# Reading a nanobody interface on an anti-sigma-factor antagonist

The surface this nanobody covers is a patch of helices and adjoining loops on an anti-sigma-factor antagonist from Desulfonatronovibrionaceae. The structures and binding effects described here, however plausible, are computed rather than measured.

Target sequence: MQGEENQLVLKIDQNIVSANAKEIKEKLKESIPQESGTLVVDLGQVDQVDSIGVGVLIATFNSLKKEGKGFKLVNVDDNLYNLFQVMRLNKHFEIEGKN

Starting nanobody: EVQLLESGGGEVQPGGSLRLSCAASGFTFSIYFMSWYRQAPGKQREWVSTIFVGGVTDYAESVKGRFTISRDNAKNTLYLQMSSLRAEDTAVYYCAAFGLYPSRISPRRTDVKEYWGQGTLVTVKP

Predicted starting complex, target first:
Amino acid sequence: MQGEENQLVLKIDQNIVSANAKEIKEKLKESIPQESGTLVVDLGQVDQVDSIGVGVLIATFNSLKKEGKGFKLVNVDDNLYNLFQVMRLNKHFEIEGKN
Amino acid sequence: EVQLLESGGGEVQPGGSLRLSCAASGFTFSIYFMSWYRQAPGKQREWVSTIFVGGVTDYAESVKGRFTISRDNAKNTLYLQMSSLRAEDTAVYYCAAFGLYPSRISPRRTDVKEYWGQGTLVTVKP
């Protein structure tokens, strides 16, 4: 049981790219916790993103931040993890690599 | 050929304002993250601000509230509006562009393309 923190986990089952950015943005919005808490996005099945896809993730983070809610990426493969560090995203929200 | 050409630098009094521009060519500007970096004499290059695809912005703490990054995708131009300038803002300011692309060679990888300008000098007088 998640003790003191309310977390909602969303698994993304497709790459996050321009062709599906609208769909993924809607899924992320639907998964935002109603109360205080953290949206955890599982990228274990995501191999590729493009710049528009990263924009969707950043827009979601900013929306959550305005509401005092957390944002976390988990199961991020090594290639994407390194790219997210180059873009300084790890300075704004937690990003965990694959085990 | 990719080019990033900064302009708008110069000398300014403390408390003054400047607007930097970066004209971009040779790539699809609208799908790149655009950033400003700066390097003061004797210091390492430091990040100043980023504007992401979709318009979300981010700033270093040292410039929050004083600098505004913006872009005009129709003109392929990145801007940095600098206000309330201080002596510590004296530096060469660099425009940078970052694009993420799915790899065509390794379908389970994403690649980054990274381009840099030559810089424009900003001097805040004592």

Numbering is sequential along each chain and follows no antibody scheme. Residues are the nanobody's unless marked as the target's. Each variant is built on and compared with the current lead, initially the starting nanobody.

## 1. Phe52 to Val

What happens when Phe52 in CDR2 becomes Val? The substitution is computed to be unfavorable. Phenylalanine rests against target Ile58 and Leu89, whereas valine only grazes that isoleucine, probably lacking the reach to cover this hydrophobic patch.

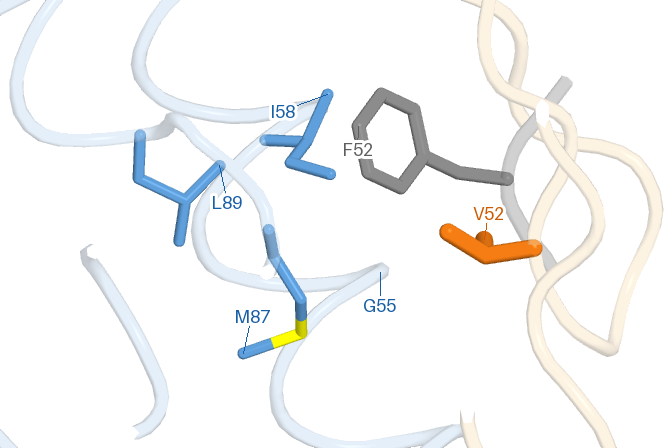
Phe52 to Val near target Ile58, Met87 and Leu89, with the old side chain gray, the new one orange and target residues blue. Here and below, any dashes link polar atoms that lie close in one sampled model; only those that persist from model to model count as bonds in the text.

## 2. Thr110 to Ile

How does Thr110 to Ile in CDR3 fare? This variant is expected to be a weaker binder. Threonine hydrogen-bonds to the backbone of target Val49, bonds through its own backbone to target Asn79 and lies against target Leu83. Isoleucine cannot be placed reliably, so the missing hydroxyl is only a likely cause.

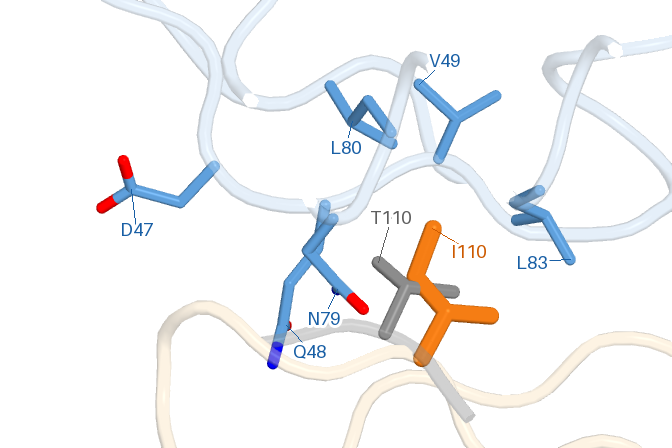
Thr110 to Ile near target Val49, Asn79 and Leu83.

## 3. Arg108 to Gly

What does Arg108 to Gly do in CDR3? It is computed to be about neutral, and the current lead stays. A salt bridge to target Asp47 disappears, as does Pro107's backbone hydrogen bond to target Gln48. Both may add little because water competes for such polar groups.

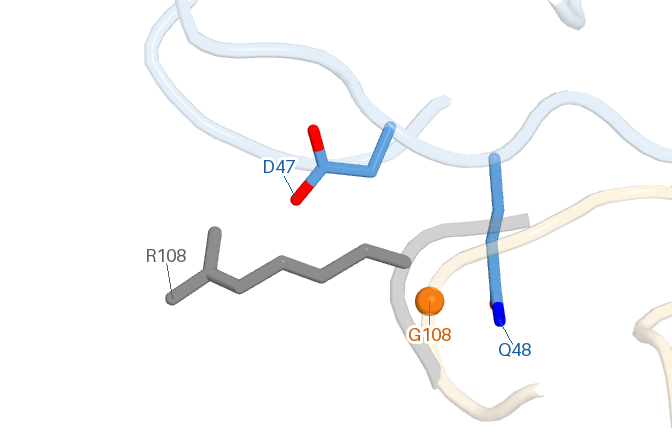
Arg108 to Gly beside target Asp47 and Gln48.

## 4. Leu100 to Arg, Pro102 to Asn, Thr110 to His

How do these three CDR3 substitutions act together? A far weaker binder is expected, with none of the new residues reliably positioned. Leu100 had nestled against target Asp50, Val54, Leu83 and Met87, a mostly nonpolar setting that may suit arginine poorly. Thr110's hydroxyl and Pro102's rigid ring also go, so the blame cannot be assigned.

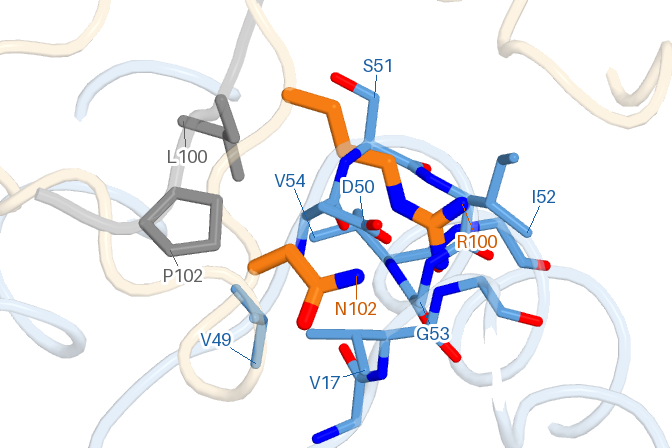
Leu100 to Arg and Pro102 to Asn, overlaid on the earlier pose near target Asp50, Ser51 and Val54.

## 5. Phe33 to His

What follows from Phe33 to His in CDR1? It is computed to be strongly favorable, and the variant becomes the current lead. Histidine keeps the ring's contacts with target Ser51, Val54 and Met87 and adds a hydrogen bond to that serine's backbone. Leu100 gains a backbone-to-backbone bond with the same serine, although Val53 loses its contacts. A polar ring seems to suit this boundary between nonpolar side chains and accessible backbone.

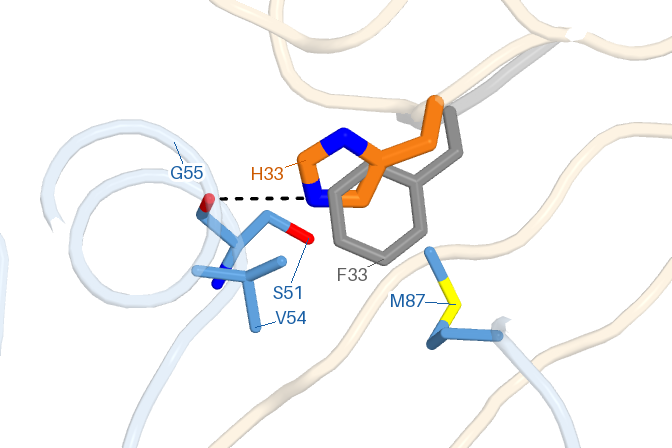
Phe33 to His near target Ser51, Val54 and Met87.

## 6. Arg108 to Thr, Arg109 to Phe, Asp111 to Pro

What comes of these substitutions around Thr110 in CDR3? Together they are computed to be strongly unfavorable. Previously Arg108 paired with target Asp47, Arg109's backbone bonded to target Gln48, and Asp111 brushed target Leu83. The replacements have uncertain positions. Proline might distort the loop, but its effect is not isolated.

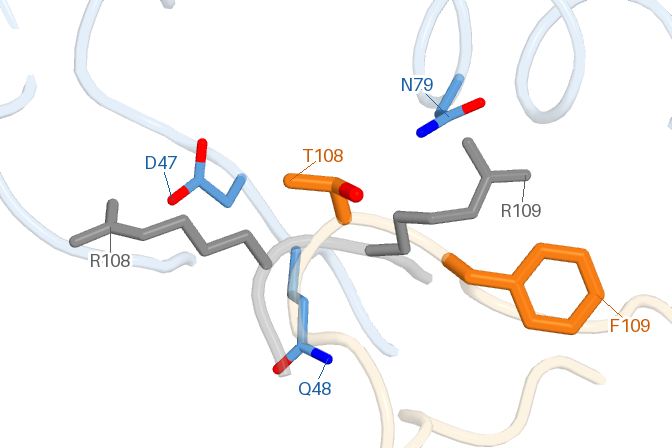
Arg108 to Thr and Arg109 to Phe near target Asp47, Gln48 and Asn79.

## 7. Ser103 to His

How does CDR3 respond to Ser103 to His? The result is expected to be a weaker binder. Serine only skims target Gln48, and histidine finds no lasting partner. Thr110 loses contact with target Leu80 and a hydrogen bond to the backbone of target Asp47, suggesting an effect transmitted through the loop.

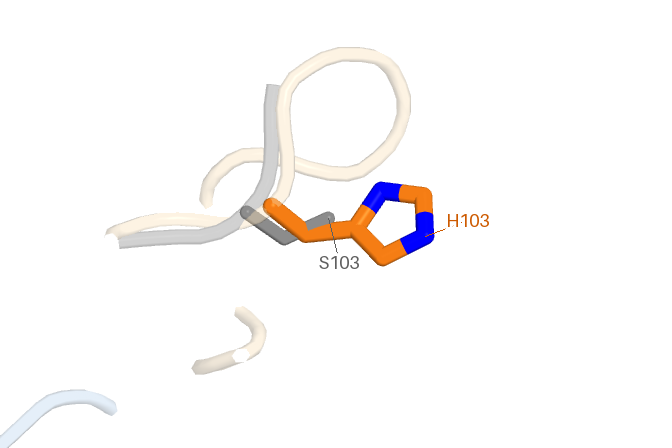
Ser103 to His, with no target residue near enough to draw.

## 8. Phe98 to Ala, Arg109 to Gln, Thr110 to Asn

What is the joint effect of these CDR3 substitutions? It is computed to be strongly unfavorable. Alanine removes a ring that covered target Val86 and Met87, while the other changes alter residues hydrogen-bonded to the target's Asp47–Val49 loop. The new arrangement is uncertain, and any of the three could contribute.

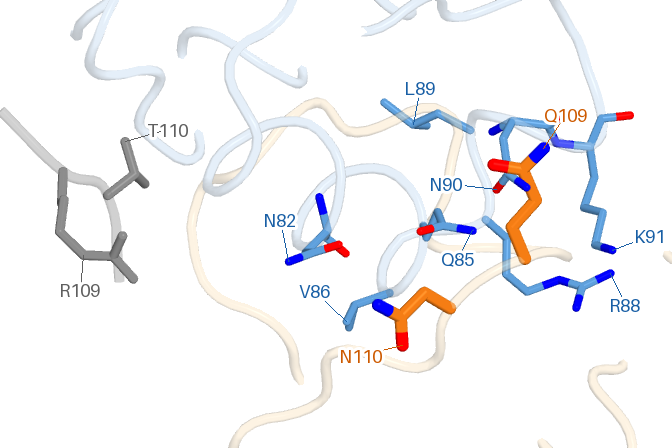
Thr110 to Asn and Arg109 to Gln, overlaid on the earlier pose, with target Asn82, Val86 and Arg88.

## 9. Thr110 to Ala

What if Thr110 in CDR3 becomes Ala? This variant is expected to be a far weaker binder. Alanine keeps only a glancing contact with target Asn79, giving up threonine's hydrogen bonds and its fit against target Leu80 and Leu83. Threonine's pairing of hydroxyl and methyl appears well matched to a site offering both backbone and leucines.

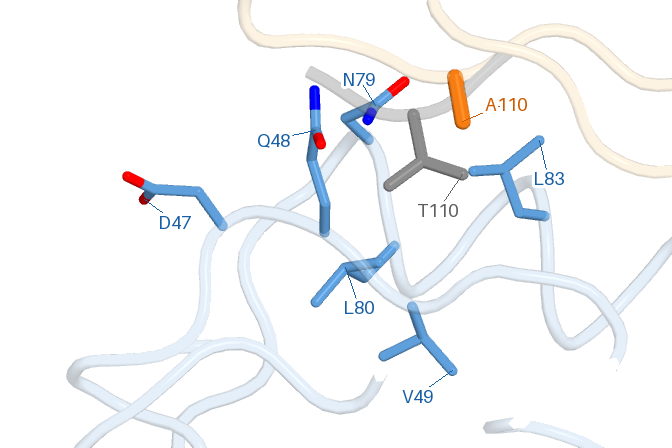
Thr110 to Ala near target Val49, Asn79, Leu80 and Leu83.

## 10. Arg109 to Asn

How does Arg109 to Asn in CDR3 compare? It is computed to be favorable and is carried forward. Asparagine merely brushes target Asp47 and Asp77, surrendering a backbone hydrogen bond to target Gln48. The benefit may arise elsewhere: framework Tyr37 bonds to the backbone of target Val86, Val53 meets target Ile52, and Phe98 reaches target Leu83.

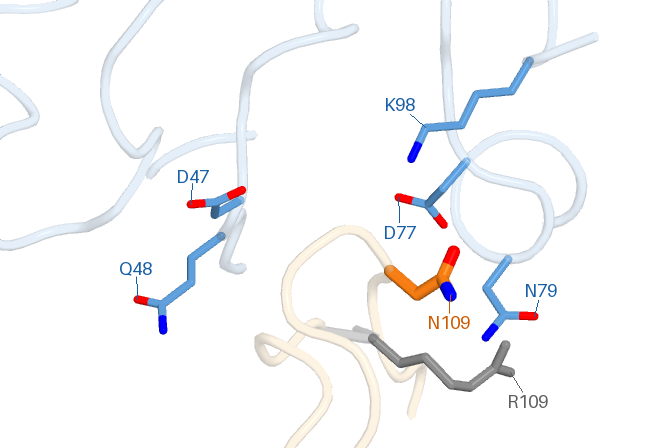
Arg109 to Asn near target Asp47, Gln48, Asp77 and Asn79.

## 11. Asn109 to Lys

What does Asn109 to Lys do at the same site? A weaker binder is expected. Lysine restores arginine's contacts with target Gln48 and Asn79, but Tyr37's bond and Phe98's contact with target Leu83 vanish. A long, positive side chain may gain local contacts at the expense of others.

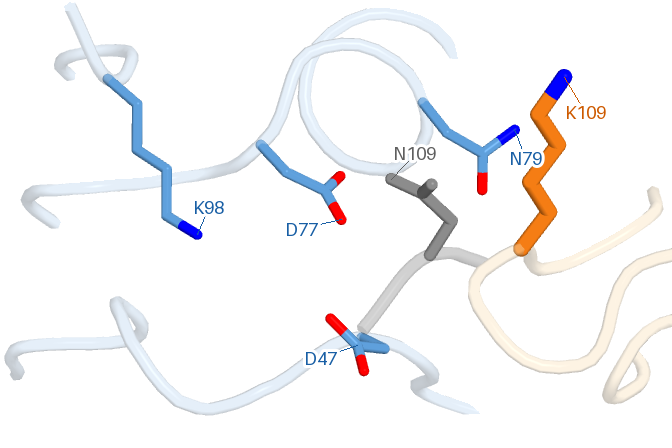
Asn109 to Lys near target Asp47, Asp77 and Asn79.

## 12. Ile31 to Tyr, Ser106 to Asn, Asn109 to Arg

How does this mix of one CDR1 and two CDR3 substitutions fare? The variant is expected to be a stronger binder and becomes the current lead. Tyr31 retains isoleucine's contacts with target Ser51 and Ile52, adding packing against the serine and a hydrogen bond to its backbone. Asn106 and Arg109 both gain bonds from their backbones to target Gln48. Since asparagine earlier outperformed arginine at 109, the other substitutions plausibly supply the gain, but neither is tested alone.

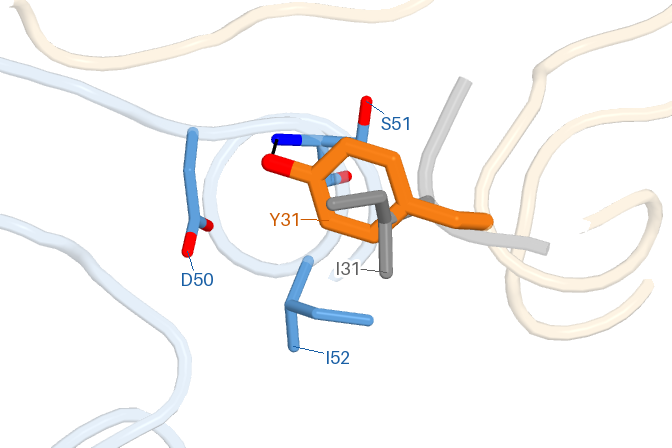
Ile31 to Tyr beside target Asp50, Ser51 and Ile52.

## 13. Thr110 to Ile

What does Thr110 to Ile do in this version of CDR3? Again it is computed to be unfavorable. Isoleucine leans on target Gln48 and Leu83 but lacks the hydrogen bonds to target Val49 and Asn79. Nonpolar contact apparently cannot replace them, even with a new salt bridge from Arg108 to target Asp77.

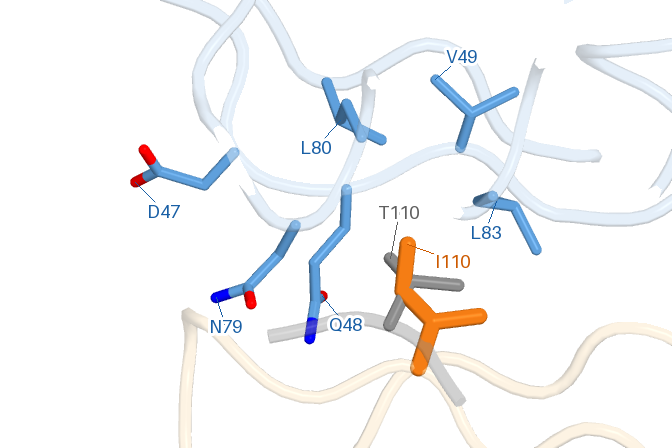
Thr110 to Ile near target Gln48, Val49, Asn79 and Leu83.

## 14. Phe52 to Pro

What results from Phe52 to Pro in CDR2? The variant is expected to be a weaker binder. Proline still meets target Ile58 but misses target Met87 and Leu89. As with valine, the smaller side chain seems unable to span the patch.

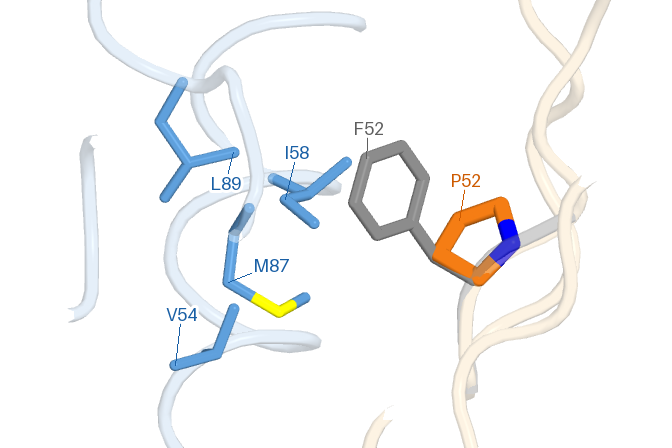
Phe52 to Pro near target Ile58, Met87 and Leu89.

## 15. Pro102 to Asp

What is the effect of Pro102 to Asp in CDR3? It is computed to be strongly unfavorable. Proline sits against target Gln48 and Asp50, whereas aspartate holds no stable contact. Tyr31, His33 and Leu100 each also lose an interaction with target Ser51. Added loop flexibility or repulsion from target Asp50 could be responsible.

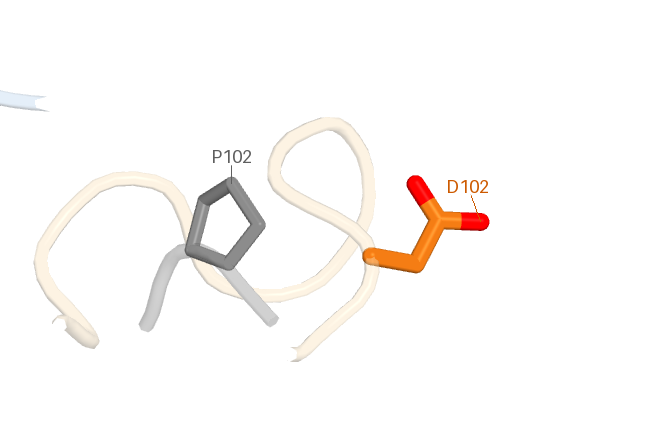
Pro102 to Asp, with the old binder overlaid on the new pose and no target residue near enough to draw.

## 16. Leu100 to Tyr

How does Leu100 to Tyr in CDR3 turn out? Binding is expected to be about the same, so leucine stays. Tyrosine preserves leucine's contacts, reaches target Val54 and hydrogen-bonds to the backbone of target Leu83, while Arg108 loses its salt bridge. The site seems to accommodate a ring without rewarding it.

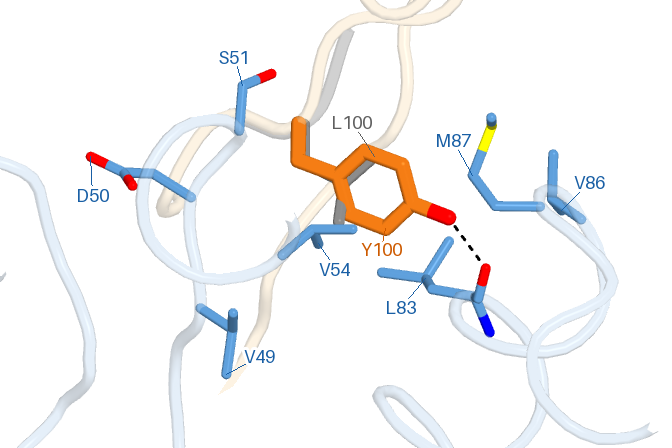
Leu100 to Tyr near target Ser51, Val54, Leu83 and Met87.

## 17. Asp58 to Ser

What changes with Asp58 to Ser in CDR2? The substitution is computed to be roughly neutral and is not kept. Both residues touch and hydrogen-bond to target His92, suggesting that the negative charge is dispensable.

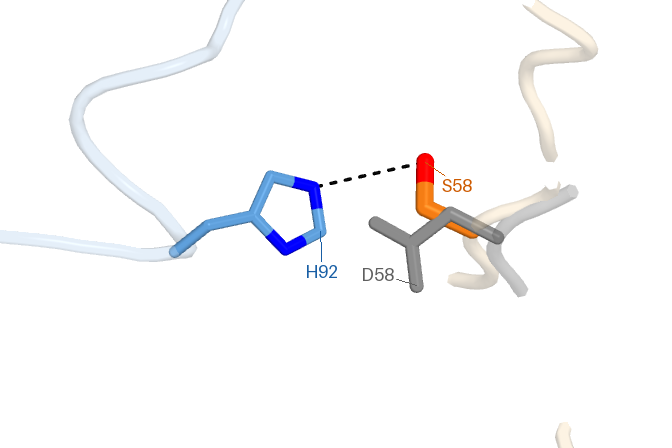
Asp58 to Ser beside target His92.

## What this target wants from a binder

The best design overall is variant 12, expected to be a far stronger binder than the start, with a confidently predicted interface. It carries Ile31 to Tyr, Phe33 to His and Ser106 to Asn.

Final nanobody: EVQLLESGGGEVQPGGSLRLSCAASGFTFSYYHMSWYRQAPGKQREWVSTIFVGGVTDYAESVKGRFTISRDNAKNTLYLQMSSLRAEDTAVYYCAAFGLYPSRINPRRTDVKEYWGQGTLVTVKP

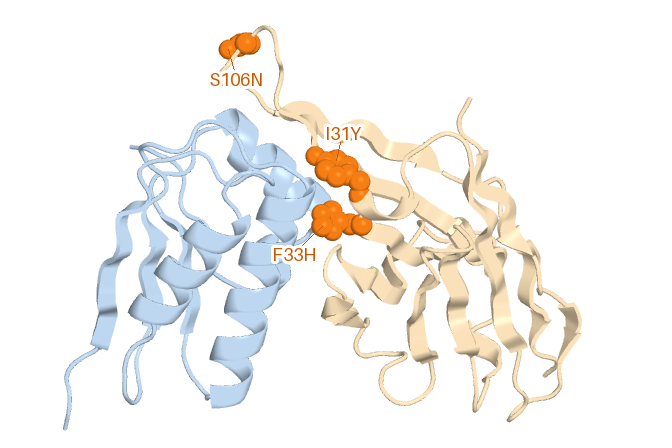
The whole final complex, with the target pale blue, the binder pale orange and side chains that differ from the start as orange spheres.

The predictions favor hydrogen bonds to the target's backbone alongside coverage of its nonpolar helical surface. Around target Ser51, that means the polar ring of His33, the clearest single gain, accompanied by Tyr31 and a bulky Leu or Tyr at 100. They also favor a broad hydrophobic ring at 52 across target Ile58, Met87 and Leu89, proline at 102 beside target Asp50, and threonine at 110 between target Val49 and Leu83.

Charge at 58 and 108 appears optional, and Asn at 109 is preferred to Arg or Lys in single comparisons. The predictions argue against shrinking Phe52, putting Asp at 102 or His at 103, and trading Thr110 for a purely nonpolar side chain.